# Reading a minibinder interface on YciE

The starting design was a 76-residue minibinder that laid three of its helices against a largely helical face of the ferritin-like metal-binding protein YciE, from Eubacteriales. Every structure and outcome here was computed, not measured.

Target sequence: MQPISDSQMYGLFEELIITKRRQRMIEERLFQGMARPIHRKWMYERVQDQYKHERMIQEIANMYLNEEIKIDAIEHNTIPNYSIVQELGNRLEGVASNIQLMAHISQPIEDFKLYKMINSMMSDEYIYQTRLVKMLTEK

Starting binder sequence: MTLEELKKEALEAMKNFPEMAENMKAALEVVEQRAEEEGEEEGKRFLSILRTAYMYYAFMFIPGGKEAIRKLLEKQ

Binder helix 2 rested on target Y126, V133, L136 and T137. Helix 3 ran from target L92 and E93, past A96 and I99, to M122, while helix 4 met target A103, H104, Q107 and Y115. Binder R34 and R45 both formed salt bridges with target E93.

Each candidate was made from, and compared with, the best design so far, called the reference. All substitutions were in the binder.

## 1. M20I

M20I was scored, and the predicted verdict was a gain. On helix 2, isoleucine lay against target Y126 just as methionine had. Its branched, less flexible side chain may have seated the binder better, since binder A27 and L50 now met target V133 and L92, respectively. This candidate became the reference.

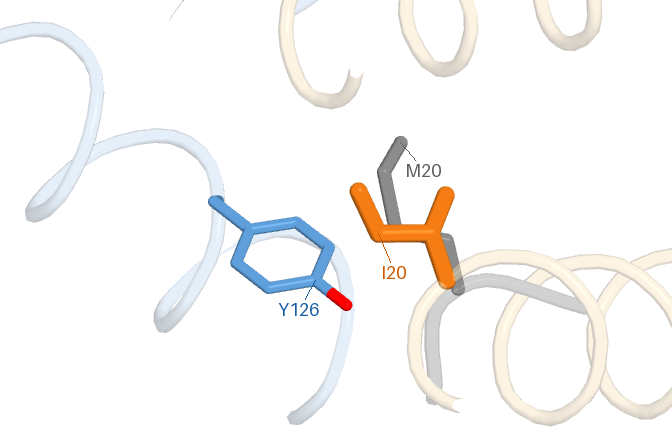
M20I beside target Y126, with the old side chain gray, the new one orange and target residues blue. Here and below, any dashes link polar atoms that lie close in one sampled model; a bond that most other predictions lack is treated as absent in the text.

## 2. F46L and Y57R

With F46L and Y57R in place, the binder was predicted to be poorer than the reference. On helix 3, F46 had covered target L92 and E93, whereas leucine only grazed E93. In the reference, Y57 contacted target I99, E125, Y126 and Q129; arginine kept only Y126, adding a backbone hydrogen bond. Either loss of aromatic packing could have been responsible.

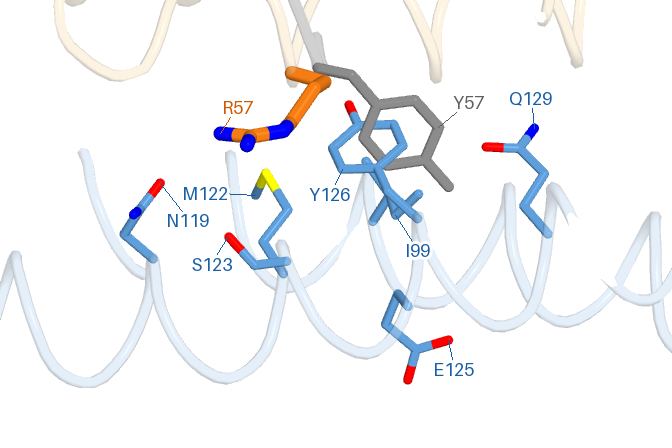
Y57R among target I99, M122, E125, Y126 and Q129.

## 3. V30Y and Y54L

As for V30Y and Y54L, modelled binding suffered. The bulkier Y30 on helix 2 kept target L136 but exchanged V133 for G89 and L92. On helix 3, L54 retained target Y126 and lost Q129. New hydrogen bonds from binder N23 to target Q129 and T130 apparently did not compensate.

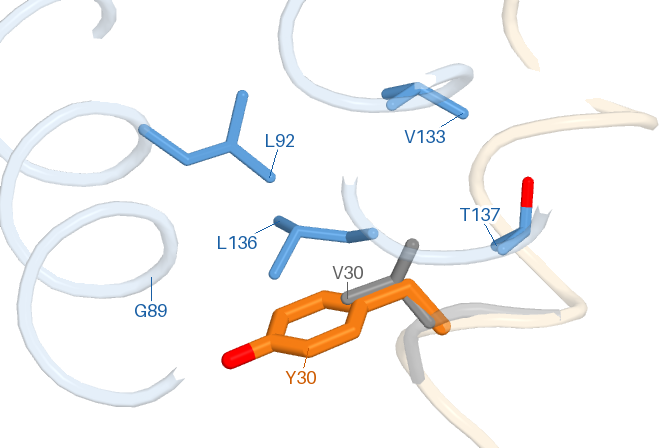
V30Y with target G89, L92, V133 and L136.

## 4. L50Y, Y57W and E74K

Scoring L50Y, Y57W and E74K returned a large predicted loss. No reliable pose emerged, so the new contacts were unknown. Larger rings may have crowded the sites where L50 had met target L92 and Y57 had met target Y126. The charge reversal on helix 4 also removed a glutamate that had hydrogen-bonded to the backbone of target M1.

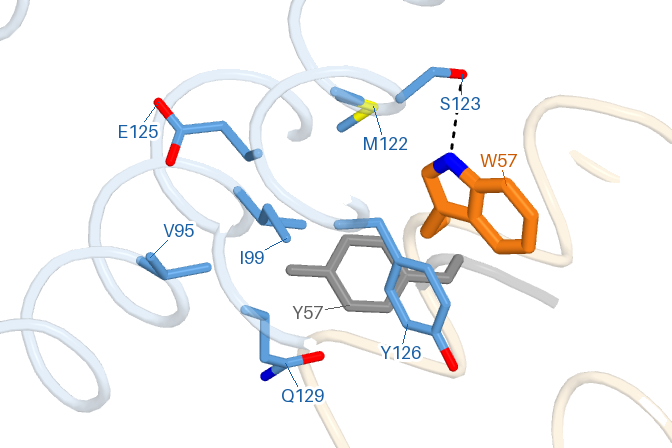
Y57W with target I99, M122, Y126 and Q129.

## 5. Y56R, Y57R and M60L

Carrying Y56R, Y57R and M60L, the binder was expected to be far poorer than the reference. R56 kept target I99 but lost Q100 and A103, R57 hydrogen-bonded to target Y126, Q129 and T130, and residue 60 moved from target M122 and S123 to Y126. Adjacent positive charges plausibly suited this partly hydrophobic surface badly, despite the hydrogen bonds.

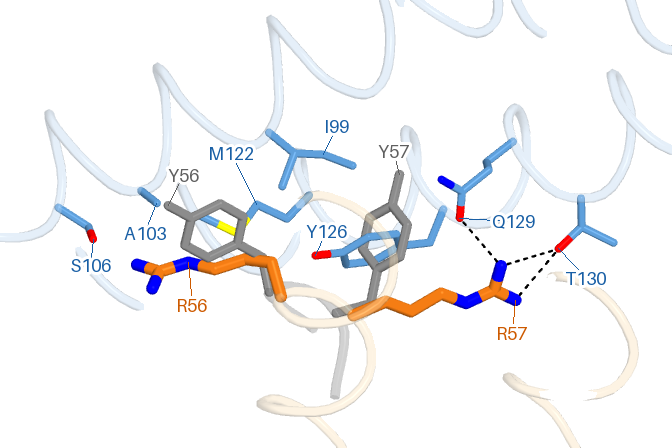
Y56R and Y57R with target I99, A103, Y126, Q129 and T130.

## 6. L73Q

In the case of L73Q, predicted binding weakened. On helix 4, leucine had nestled among target M1, A103, H104 and Q107. Glutamine kept A103 and H104 and hydrogen-bonded to the backbone of target Q100, which seemed a poor exchange for broader nonpolar packing.

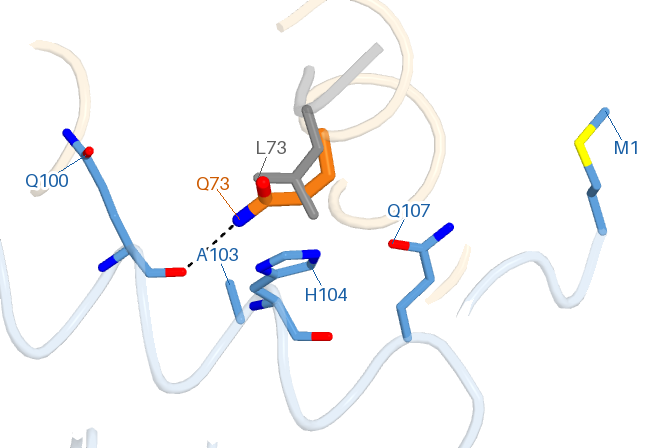
L73Q with target M1, Q100, A103, H104 and Q107.

## 7. E19K, R45P and F46R

E19K, R45P and F46R were scored together, and the verdict was a large computed loss. The binder could not be placed with confidence. E19 had only brushed target Y126, but R45 had paired with target E93, and F46 had covered target L92 and E93. Proline may also have distorted helix 3, though the causes could not be separated.

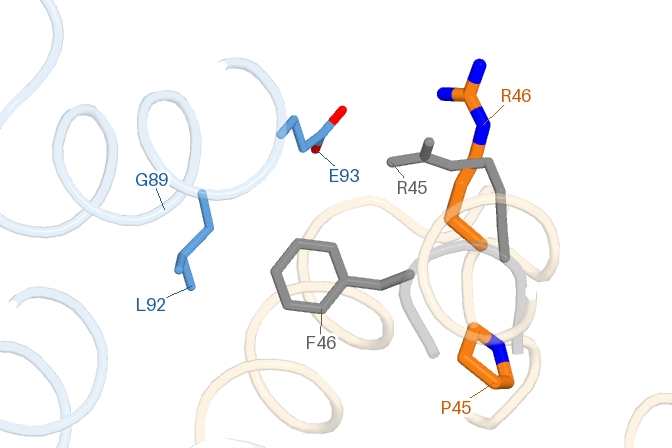
R45P and F46R, laid onto the reference pose, with target G89, L92 and E93.

## 8. A27F and Y56L

A27F and Y56L made what was predicted to be a far poorer binder. F27 on helix 2 still met target V133, while L56 kept target Q100 and A103 but lost I99. Binder Y57 also shifted toward target M122. A ring in an alanine-sized space may have strained the fit, but neither substitution was tested alone, and the contacts did not explain so large a drop.

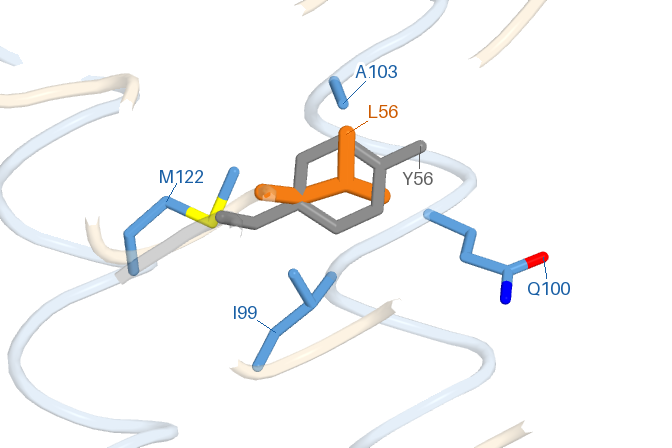
Y56L with target I99, Q100, A103 and M122.

## 9. R45Y

With R45Y, computed binding suffered. Arginine had formed a salt bridge with target E93, which the uncharged tyrosine hardly reached. Because this substitution stood alone, it suggested that the charge pair mattered.

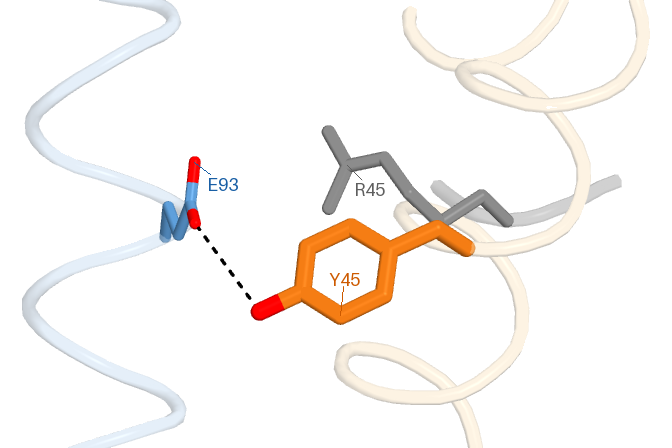
R45Y beside target E93.

## 10. Y57R, E74R and Q76R

The predicted verdict on Y57R, E74R and Q76R was a loss. R57 retained only target Y126 from the tyrosine's broad footprint. E74 and the terminal Q76 had hydrogen-bonded to target M1 and Q100, respectively, and neither replacement found a steady partner. The added positive charge appeared to have nothing to pair with.

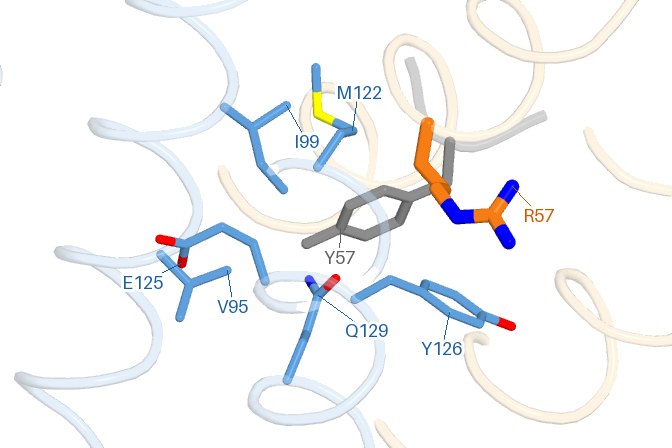
Y57R with target I99, E125, Y126 and Q129.

## 11. R70D

With R70D, the binder was modelled as far poorer than the reference. R70 on helix 4 had only skimmed target M1 and Q107, and aspartate still skimmed Q107, so direct contacts explained little. The charge reversal may have acted indirectly, since binder K66, L50 and Y57 lost packing with target Q107, L92 and E125, respectively.

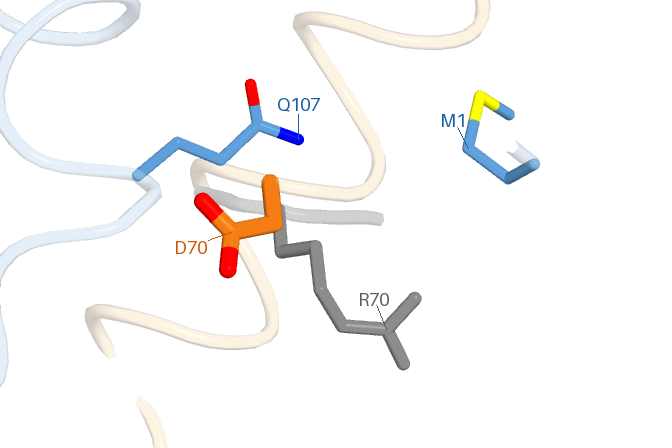
R70D near target M1 and Q107.

## 12. M60A and A68L

On the matter of M60A and A68L, predicted binding improved. M60 had leaned on target M122 and S123; alanine kept M122 and gained a backbone hydrogen bond to target N119, perhaps by letting helix 3 sit closer. Residue 68 on helix 4 had no steady target contact before or after, although leucine could have helped the binder's own packing. Both substitutions entered the new reference, with their separate effects unknown.

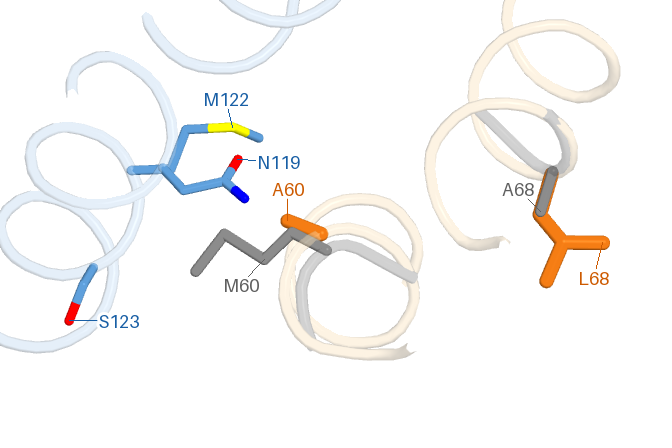
M60A and A68L with target N119, M122 and S123.

## 13. Y54L

Y54L was scored alone, and the computed verdict was neutral. Leucine kept target Y126 and gave up Q129, so a smaller hydrophobic side chain seemed sufficient. This pointed toward V30Y as the liability in candidate 3, although the background had since changed. The reference kept Y54.

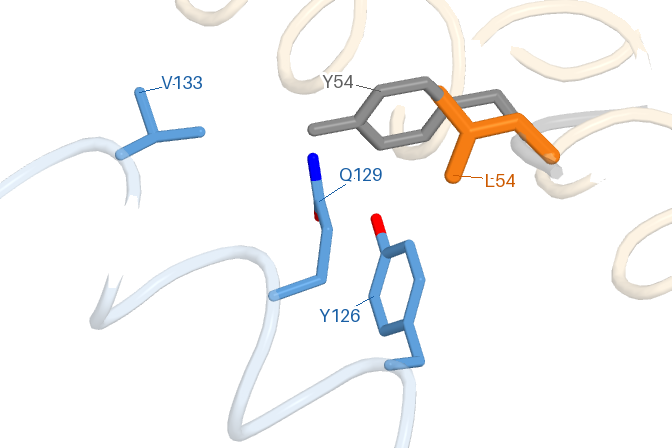
Y54L with target Y126, Q129 and V133.

## 14. A27V and Y57F

A27V and Y57F gave a binder expected to be poorer than the reference. Though larger than alanine, V27 made only glancing contact with target V133. F57 still lay against target I99, E125 and Y126 but, lacking the hydroxyl, lost Q129 and its hydrogen bond. Binder E29 also left target T137, so a disturbed helix 2 was as plausible a cause as the missing hydroxyl.

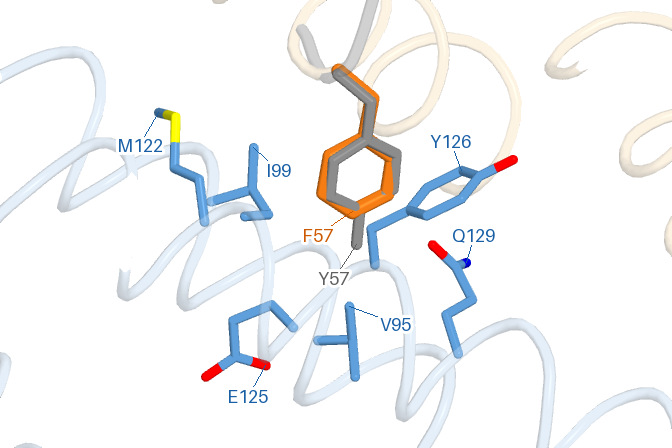
Y57F with target I99, E125, Y126 and Q129.

## 15. A26K, I49K and Y56L

As for A26K, I49K and Y56L, modelled binding improved. A26 and I49 had scarcely reached the target. Now K26 lay along target V133 and T137, while K49 packed against target A96, formed a salt bridge with E93 and hydrogen-bonded to S97. Lysine can do such double duty because it has a nonpolar stem and a charged tip.

L56 preserved the tyrosine's contacts with target I99, Q100 and A103. Binder Y57 shifted toward target M122 and lost its hydrogen bond to Q129, which was evidently dispensable here. All three substitutions were carried forward, and none could be credited alone.

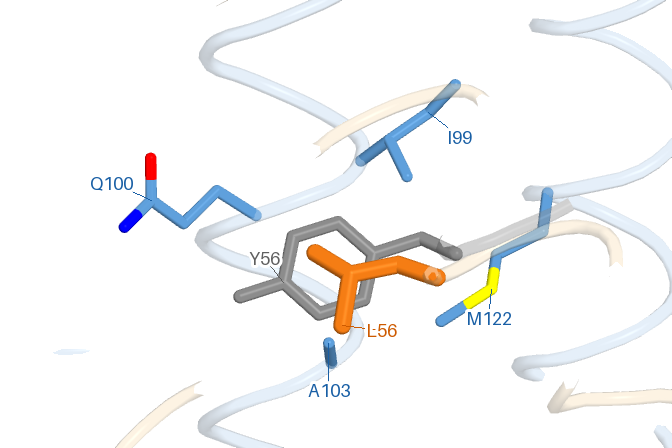
Y56L against target I99, Q100, A103 and M122.

## 16. R45K, F46Y and F61V

Scoring R45K, F46Y and F61V gave a large predicted loss. K45 kept the positive charge yet lost the salt bridge to target E93, perhaps lacking arginine's reach. Y46 preserved the packing against target L92 and E93, whereas V61 lost the phenylalanine's contact with target N119. Binder K26 also came away from target V133 and T137.

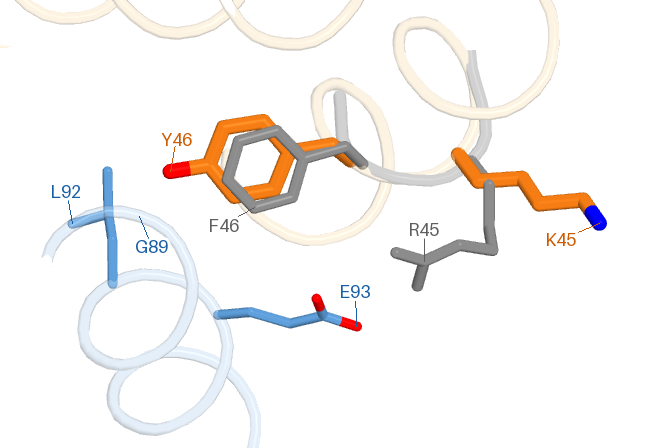
R45K and F46Y with target G89, L92 and E93.

## 17. L73T

L73T left a binder predicted to be poorer than the reference. Leucine had rested on target A103, H104 and Q107, while the shorter threonine made no lasting contact. Together with L73Q, this suggested that the site needed both reach and nonpolar character.

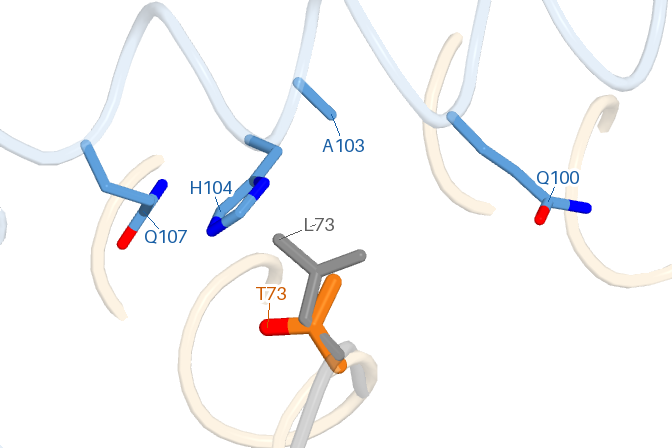
L73T with target Q100, A103, H104 and Q107.

## 18. R45H and I69L

With R45H and I69L, computed binding suffered greatly. Histidine, shorter than arginine and mostly uncharged, reduced the salt bridge with target E93 to a faint contact. Residue 69 on helix 4 stayed marginal, grazing target S106 instead of A103, along with Q107 and Y115. Earlier results made R45H the likelier cause, without clearing I69L.

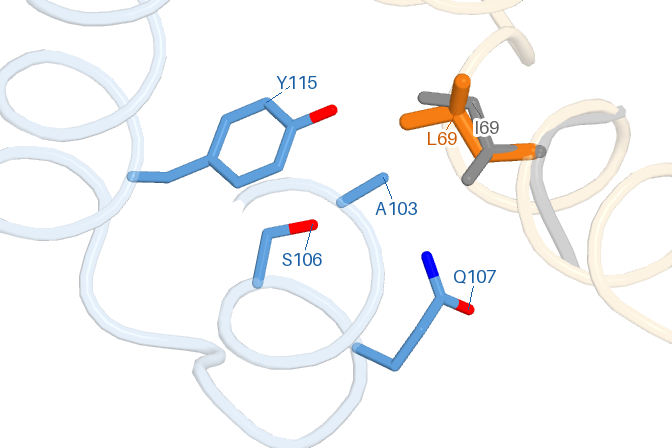
I69L with target A103, S106, Q107 and Y115.

## The final design and what the target wanted

Candidate 15 was the best overall and was predicted to bind far better than the starting design. It carried M20I, A26K, I49K, Y56L, M60A and A68L, and its interface was modelled with confidence.

Final binder sequence: MTLEELKKEALEAMKNFPEIAENMKKALEVVEQRAEEEGEEEGKRFLSKLRTAYMLYAFAFIPGGKELIRKLLEKQ

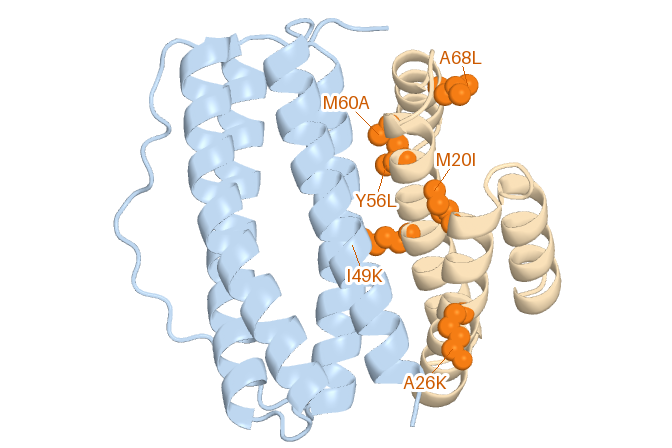
The final complex, with the target pale blue, the binder pale orange and side chains that differ from the start as orange spheres.

The predictions favored positive side chains around target E93, supplied by binder R34, R45 and K49. Every candidate that replaced R45 fared worse, although only R45Y isolated that position.

They also favored hydrophobic packing across the face: binder I20 against target Y126, binder F46 and L50 against target L92, binder Y57 against target M122 and Y126, and binder L73 against target A103, H104 and Q107. Binder positions 54 and 56 accommodated tyrosine or leucine. The best design had small alanines at 27 and 60, with K26 reaching target V133 and T137, and the unchanged K66 hydrogen-bonding to the target backbone around Q107.

The predictions argued against polar replacements for binder L73 and an acidic residue at 70. More tentatively, since these came only in combinations, they argued against added bulk at binder positions 27 and 30, arginine at 56 or 57, and proline within helix 3.